# Shaping a minibinder for a DUF2383 domain-containing protein

The binder covers a mostly helical surface where leucine, isoleucine and phenylalanine side chains lie among aspartates and lysines. This surface belongs to the target, a DUF2383 domain-containing protein from unclassified Flavobacteriaceae.

Target sequence: MYFGLVTKTMSKQNKYIGILEKILIHLKNSKLEYFKASDHALSSEKKRFFNQQALIRNRFFQDVLGELQRLGMSSDDIIISQFNFDQLLISTIDTLKSTAIEKCLRADQALLKIYSVLKKFEKSNLDFDKHIERLEVSVSQNEEWISSLTEKKINSF

Starting binder, 87 residues: SNEEDGEMTEEEEILEDLAIAELREIALEIKRIKSEGRLKEKLDEIRELMERQLEIGSKYLRPSNFRDLKRAVMMTLSAIEKAARRE

A model of the two together, with the target as the first chain:
């Protein structure tokens, strides 16, 4: 019984760690898409909005990194996931012709998908629930933004 | 489009689309090579494929798309090189 419980706990913890590592990579990607969107934005209001979104993903990145470090992971071990970087390269190529806001939407959607798997492992982690709520707002805002572009040009919020 | 890109002809857009398809095939090849392991032995092959991606991108992608590609390629290469050093 004791060995079975410990083995099951370690296997569940290894899956948990793997999901958190994937979240880090996708948070970094979403942050970078928002910085790129800011660089291309024509109005100062849009630049401030995109920069704020990037800073939120950076804060979330630090929260998830802190959880991994609490679990005993070193920063070097966390950053070396080669598979996640390969998926980032392919995703970048697949979205090259997308508009800046579409790239941000796709990055946030991918991020939410991974966060949803995380719920299977943490019933009471309110910090990650707050991450999900914030990202759901961002997806909704981006979808509304994209919809409004078909009716008229938007120069500001 | 932004000011960096200027106007593209229909032919230039078609060539860009074909280049994007080729860039994707190269990315899949890099992923396959990486998944086979022994990255130290395969670093030169991966670098050559990534150099080809940058050459194709510089010739056929509009400037903003090439900048995005180059950054993603360099980030991926850096991660692969770090992983190879740990083998």
């Amino acid at each position: 019984m004791y060995f079975g419980l410990v083995t099951k706990t370690m296997s569940k913890q290894n899956k948990y760690i793997g999901i958190l590592e994937k979240i880090l990579i996708h948070l970094k990607n979403s942050k970078l898409e928002y910085f790129k969107a800011s660089d291309h934005a024509l109005s100062s209001e849009k630049k401030r909005f995109f920069n704020q979104q990037a800073l939120i993903r950076n804060r979330f990145f630090q929260d998830v990194l802190g959880e991994l470090q609490r679990l005993g992971m070193s920063s070097d071990d966390i950053i070396i996931s080669q598979f996640n970087f390969d998926q980032l390269l392919i995703s970048t190529i697949d979205t090259l012709k997308s508009t800046a806001i579409e790239k941000c939407l796709r990055a946030d959607q991918a991020l939410l998908k991974i966060y949803s798997v995380l719920k299977k492992f943490e019933k009471s982690n309110l910090d990650f629930d707050k991450h999900i709520e914030r990202l759901e707002v961002s997806v909704s805002q981006n979808e509304e933004w994209i919809s409004s572009l078909t009716e008229k040009k938007i120069n500001s919020f | 489009s932004n000011e960096e890109d200027g106007e593209m002809t229909e032919e230039e857009e078609i060539l860009e689309d074909l280049a994007i398809a080729e860039l994707r095939e190269i990315a899949l090849e890099i992923k396959r090579i990486k998944s086979e392991g022994r990255l130290k032995e395969k670093l030169d092959e991966i670098r050559e494929l990534m150099e080809r991606q940058l050459e194709i991108g510089s010739k056929y992608l509009r400037p903003s798309n090439f900048r995005d590609l180059k950054r993603a390629v360099m980030m991926t290469l850096s991660a692969i090189e770090k992983a190879a050093r740990r083998e």

All structures here are computed, so every effect on binding is a prediction rather than a measurement. Each round applies its edits to the binder that is the best design so far.

## Round 1

Problem: Binder Ala27 rests against target Leu89, which binder Val73 only grazes. What follows from changing alanine 27 to serine and valine 73 to leucine?

Solution: Predicted affinity falls, and the edits are dropped. Both new residues meet target Leu89, while binder Arg24 leaves target Ile93. A hydroxyl in oily surroundings or crowding by leucine could be responsible.

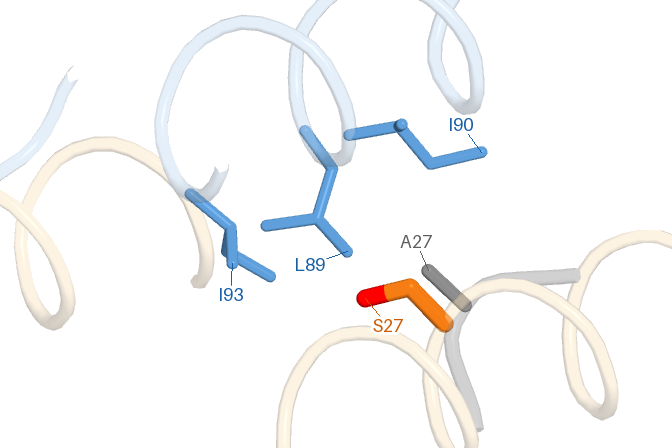
Alanine 27 to serine, with the old side chain gray, the new one orange, and target Leu89, Ile90 and Ile93 blue. Here and below, any dashes link polar atoms that lie close in one sampled model; the text goes by what most predictions agree on, which may be fewer bonds.

## Round 2

Problem: Binder Arg71 touches target Leu32 near the similarly charged Lys36; binder Ala84 has no lasting contact. How do arginine 71 to lysine and alanine 84 to serine fare?

Solution: The pair is predicted to weaken binding and is discarded. Neither new residue holds the target, and binder Asp68 loses its salt bridge to target Lys36, which may explain the decline.

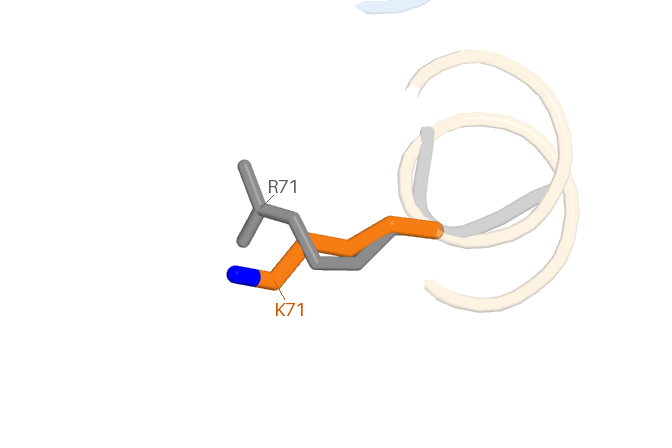
Arginine 71 to lysine, with the old binder overlaid on the new pose.

## Round 3

Problem: Binder Glu4 brushes target His40, and binder Arg71 lies by target Leu32 and Lys36. What about glutamate 4 to isoleucine with arginine 71 to glutamine?

Solution: The pair is predicted to be tolerated, without gain, and is not kept. Binder Ile4 has no steady partner. Glutamine retains target Leu32 and removes the like-charge pairing, suggesting that this repulsion costs little.

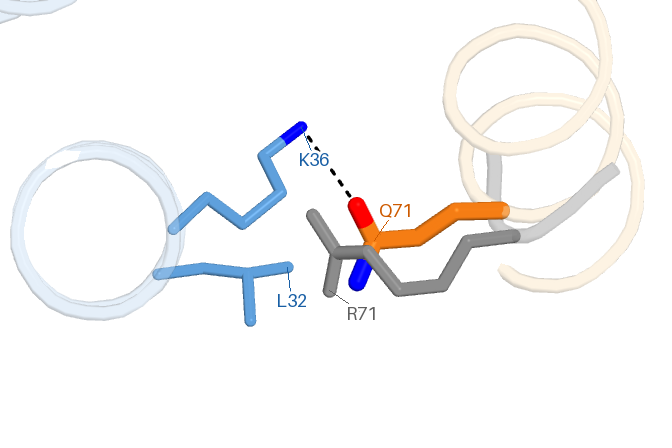
Arginine 71 to glutamine, beside target Leu32 and Lys36.

## Round 4

Problem: Binder Ala27, Leu69 and Arg71 touch target Leu89, Ile93 and Leu32, respectively. What comes of alanine 27 to proline, leucine 69 to isoleucine and arginine 71 to leucine?

Solution: Predicted affinity holds level, so the best design so far stands. Proline adds target Ile90 and Ile93, and isoleucine adds Leu96, but leucine scarcely reaches Leu32. Losses elsewhere, including binder Asp68's bridge to target Lys36, may cancel the gains.

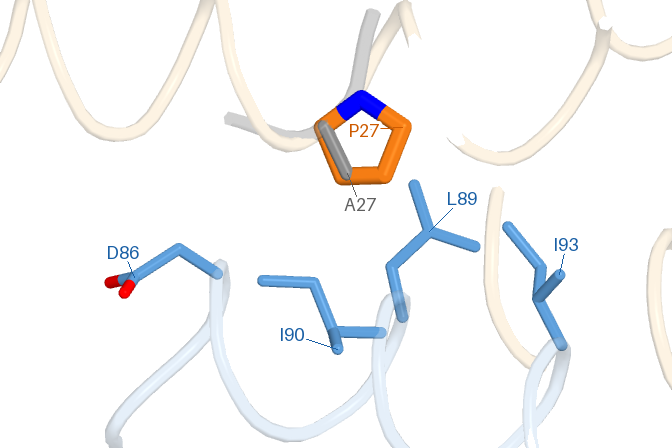
Alanine 27 to proline, among target Asp86, Leu89, Ile90 and Ile93.

## Round 5

Problem: Binder Glu4 skims target His40, while binder Arg86 leans on target Ile80. Do glutamate 4 to arginine and arginine 86 to glutamine matter?

Solution: The edits are predicted to be neutral and are left behind. Neither replacement keeps a stable contact, so these peripheral interactions probably contribute little.

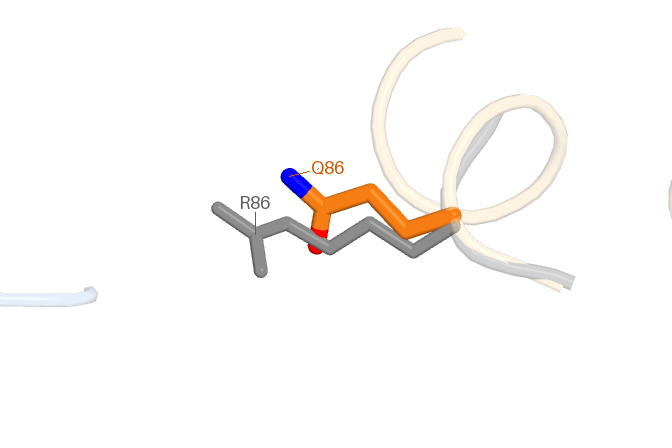
Arginine 86 to glutamine, with the old binder overlaid on the new pose.

## Round 6

Problem: Binder Lys34 forms a salt bridge with target Asp86, and binder Ala72 meets target Leu89 and Thr92. What do lysine 34 to arginine and alanine 72 to isoleucine do?

Solution: They are predicted to strengthen binding, and both are carried forward. Arginine keeps the bridge and hydrogen-bonds to target Gln82, including its backbone. Isoleucine additionally reaches target Leu88, although binder Thr76 loses a hydrogen bond to target Phe85's backbone. Arginine's extra donors, fuller hydrophobic packing or both could account for the gain.

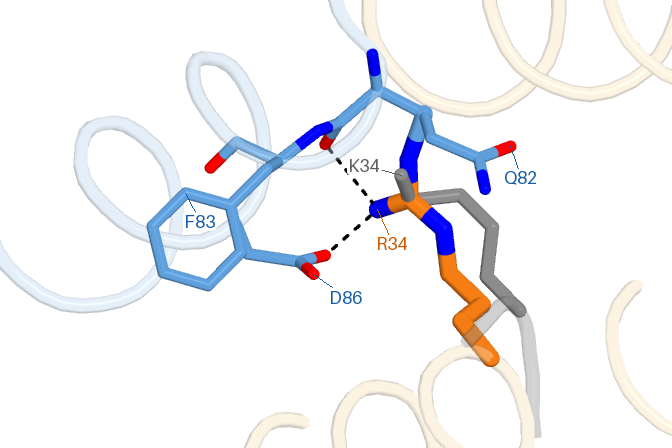
Lysine 34 to arginine, near target Gln82, Phe83 and Asp86.

## Round 7

Problem: Binder Glu3 sits in a loop without a steady target partner. Does glutamate 3 to proline change anything?

Solution: Proline is predicted to be tolerated but brings no benefit and is not retained. It also stays off the target, so stiffening this spot seems unimportant.

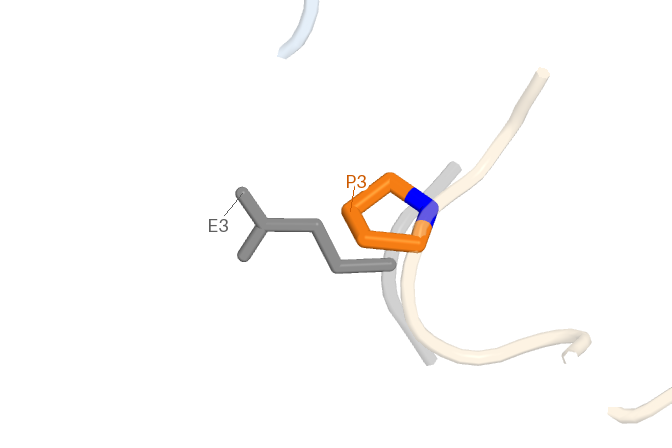
Glutamate 3 to proline, with no target residue close enough to show.

## Round 8

Problem: Binder Lys31, on the first helix, now only grazes target Phe83, Asp86 and Ile90. How does lysine 31 to methionine compare?

Solution: Predicted affinity rises, and methionine stays. It settles against target Asp86 and Ile90, and binder Arg24 also reaches that isoleucine. A flexible, uncharged chain probably suits this partly oily site because it can pack without burying a charge.

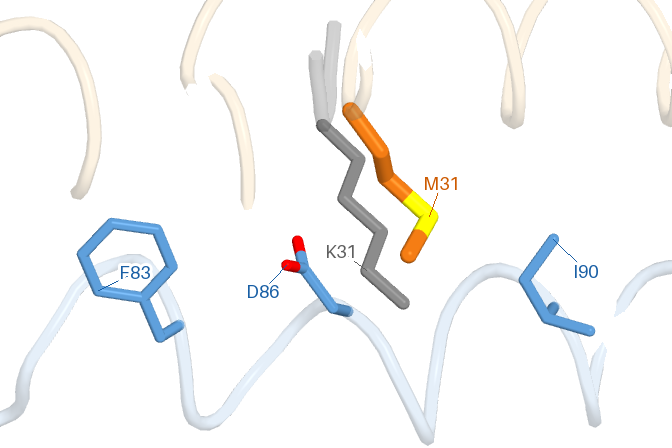
Lysine 31 to methionine, beside target Phe83, Asp86 and Ile90.

## Round 9

Problem: Binder Ala27 contacts target Leu89, and binder Met31 contacts target Asp86 and Ile90. What happens with alanine 27 to phenylalanine and methionine 31 to tyrosine?

Solution: The pair is strongly disfavored by the calculation and is dropped. The binder cannot be placed reliably, leaving its contacts unknown. One or both rings may be too bulky for the space between the helices.

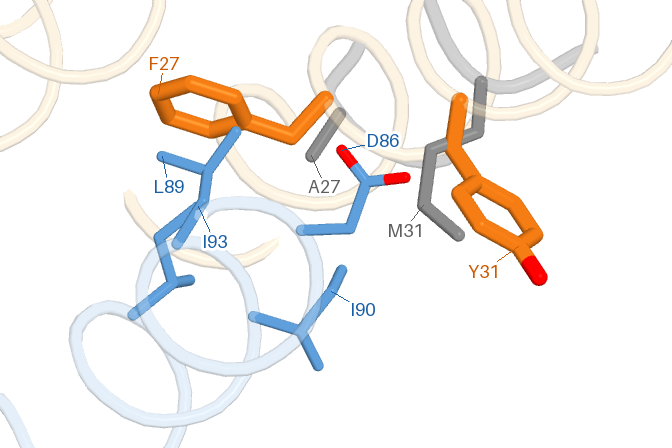
Alanine 27 to phenylalanine and methionine 31 to tyrosine, overlaid on the earlier pose with target Asp86, Leu89, Ile90 and Ile93.

## Round 10

Problem: Binder Leu28 brushes target Ile90, while binder Asp68 bridges target Lys36 and Lys103. What results from leucine 28 to phenylalanine and aspartate 68 to glycine?

Solution: The edits are predicted to be very damaging, and neither is kept. Phenylalanine lies against target Ile90, but glycine gives up both salt bridges and merely skims target Thr92. Lost charge pairing is a plausible cause, though glycine may also loosen the helix and the ring may contribute.

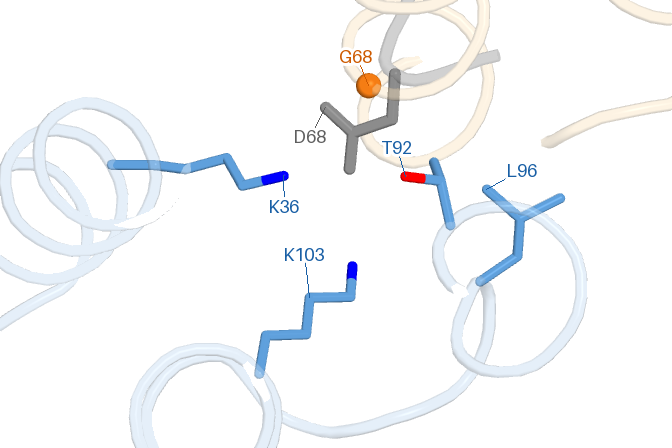
Aspartate 68 to glycine, with target Lys36, Thr92, Leu96 and Lys103.

## Round 11

Problem: Binder Val73 lightly touches target Leu89, and binder Met75 rests on target Phe85. Where do valine 73 to leucine and methionine 75 to leucine lead?

Solution: Predicted affinity falls sharply, and both are discarded. The leucines meet those same partners, so the contacts do not explain the drop. Binder Leu73 also features in the first round's decline, making it a suspect, though it is never tested alone.

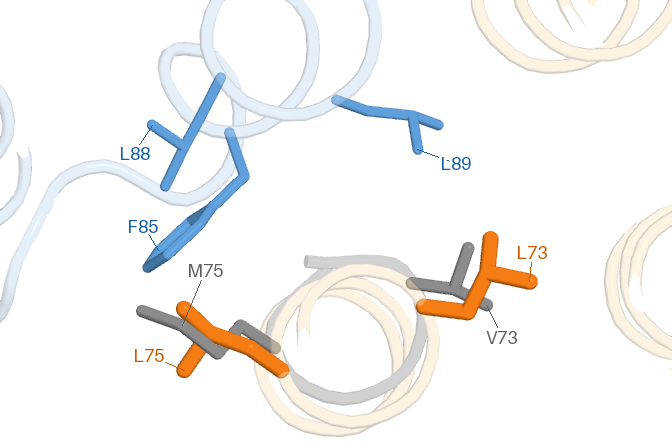
Methionine 75 to leucine and valine 73 to leucine, near target Phe85, Leu88 and Leu89.

## Round 12

Problem: Binder Leu28 and Leu39 just reach target Ile90 and Gln82, respectively; binder Arg67 has no steady partner. What about leucine 28 to phenylalanine, leucine 39 to alanine and arginine 67 to isoleucine?

Solution: The trio is predicted to diminish binding and is set aside. Only the phenylalanine engages the target, at Ile90. As in round 10, binder Arg24 loses packing against target Ile90 and Asp94, hinting that the ring displaces it.

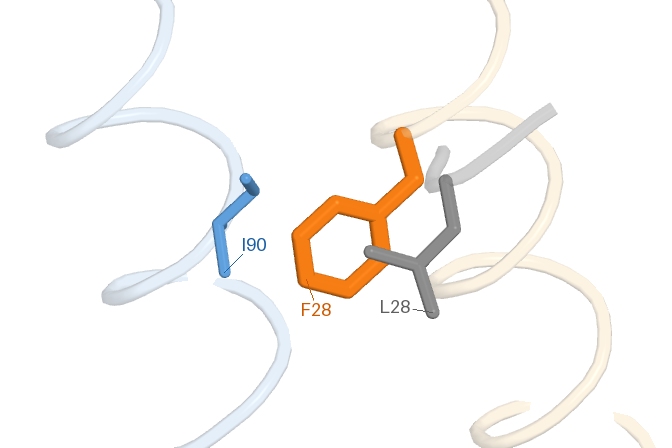
Leucine 28 to phenylalanine, beside target Ile90.

## Round 13

Problem: Binder Val73 makes only glancing contact with target Leu89. What is the effect of valine 73 to alanine?

Solution: The edit is predicted to weaken binding, so valine remains. Alanine has no lasting target contact, and binder Arg24 leaves target Ile90, although binder Asn2 gains a hydrogen bond to target His40. Valine may help position the binder's helices.

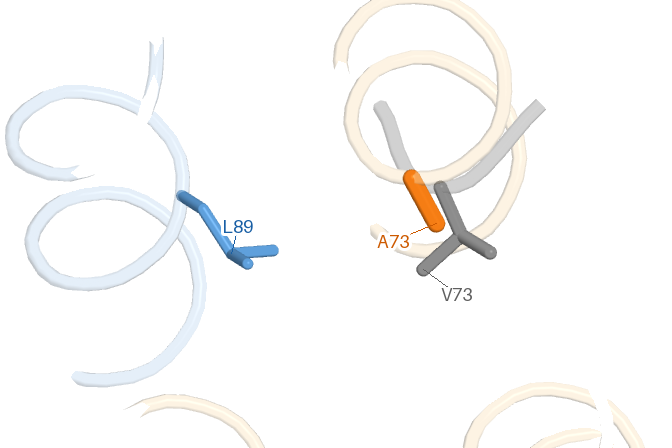
Valine 73 to alanine, near target Leu89.

## Round 14

Problem: Binder Ala79 touches target Gln82 and Phe85, while binder Glu4 and Glu48 lack steady contacts. How do glutamate 4 to asparagine, glutamate 48 to arginine and alanine 79 to serine perform?

Solution: The combination is predicted to be advantageous, and all three are adopted. Serine keeps target Phe85 and hydrogen-bonds to the backbones of Gln82 and Phe83; the other two stay off the target. The hydroxyl is a plausible contributor, but the shift in overall charge could also matter.

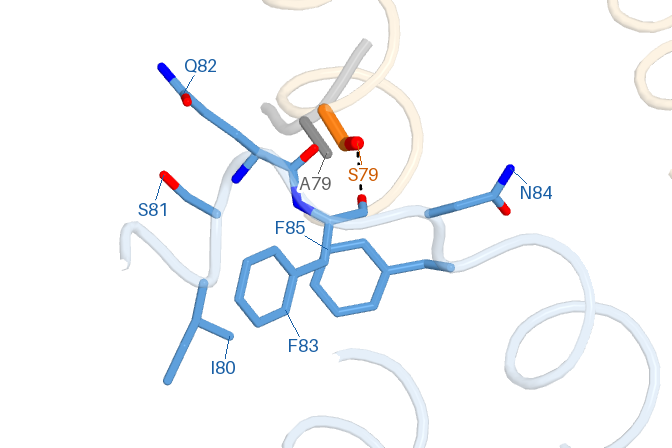
Alanine 79 to serine, along target Ile80 through Phe85.

## Round 15

Problem: Binder Gly6 has no stable contact, and binder Met31 lies against target Asp86 and Ile90. What follows from glycine 6 to proline and methionine 31 to serine?

Solution: The pair is predicted to diminish binding greatly and is dropped. Proline stays off the target. Serine hydrogen-bonds to target Asp86, but binder positions 27, 28 and 31 all lose target Ile90. The polar bond probably cannot replace that hydrophobic cover, though proline may share the blame.

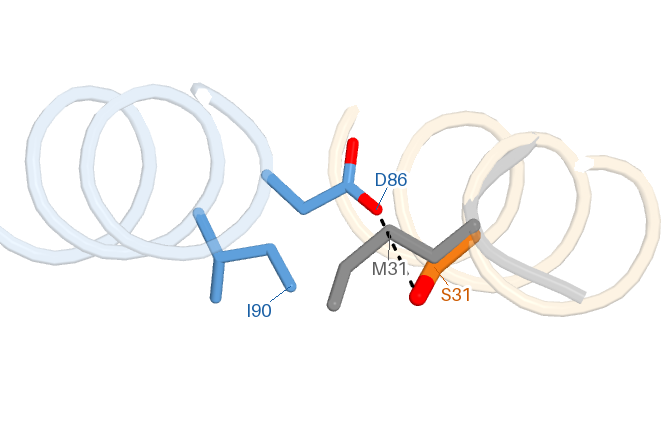
Methionine 31 to serine, beside target Asp86 and Ile90.

## What the target wants

The best design overall combines the edits of rounds 6, 8 and 14 and is predicted to bind far better than the start, with a confidently modelled interface.

Final binder: SNENDGEMTEEEEILEDLAIAELREIALEIMRIRSEGRLKEKLDEIRRLMERQLEIGSKYLRPSNFRDLKRIVMMTLSSIEKAARRE

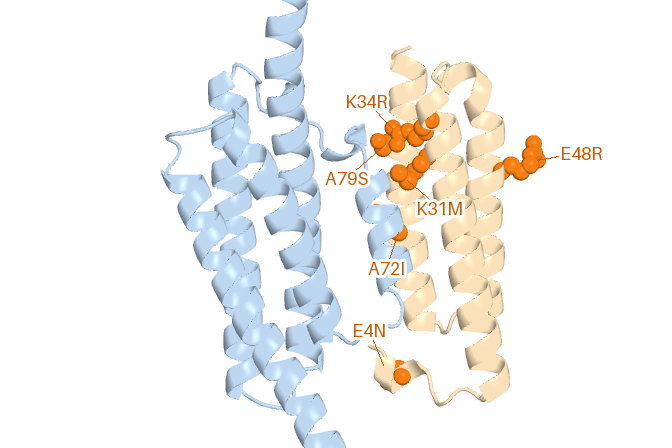
The final complex, with the target pale blue, the binder pale orange and side chains that differ from the start as orange spheres.

The predictions favor nonpolar cover for target Phe85, Leu88, Leu89, Ile90, Ile93 and Leu96, supplied by the binder's first and third helices. This includes a small residue at binder position 27, methionine at 31, isoleucine at 72, and hydrophobic chains at 20, 23, 28, 69 and 75, with valine at 73 in support. Among the gains, only methionine 31 is isolated by a single edit.

Around that patch, the favored design pairs charges: binder Asp68 with target Lys36 and Lys103, binder Glu13 and Asp17 with target Lys97, and binder Arg24 and Arg34 with target Asp94 and Asp86, respectively. Binder Ser79 offers a small hydroxyl to the target's backbone.

The calculations are largely indifferent to the edits tried at binder positions 3 and 4. They disfavor alanine at 73 and, on evidence from combined edits, leucine at 73, aromatic rings at 27, 28 or 31, serine at 27 or 31, and removal of the acid at 68.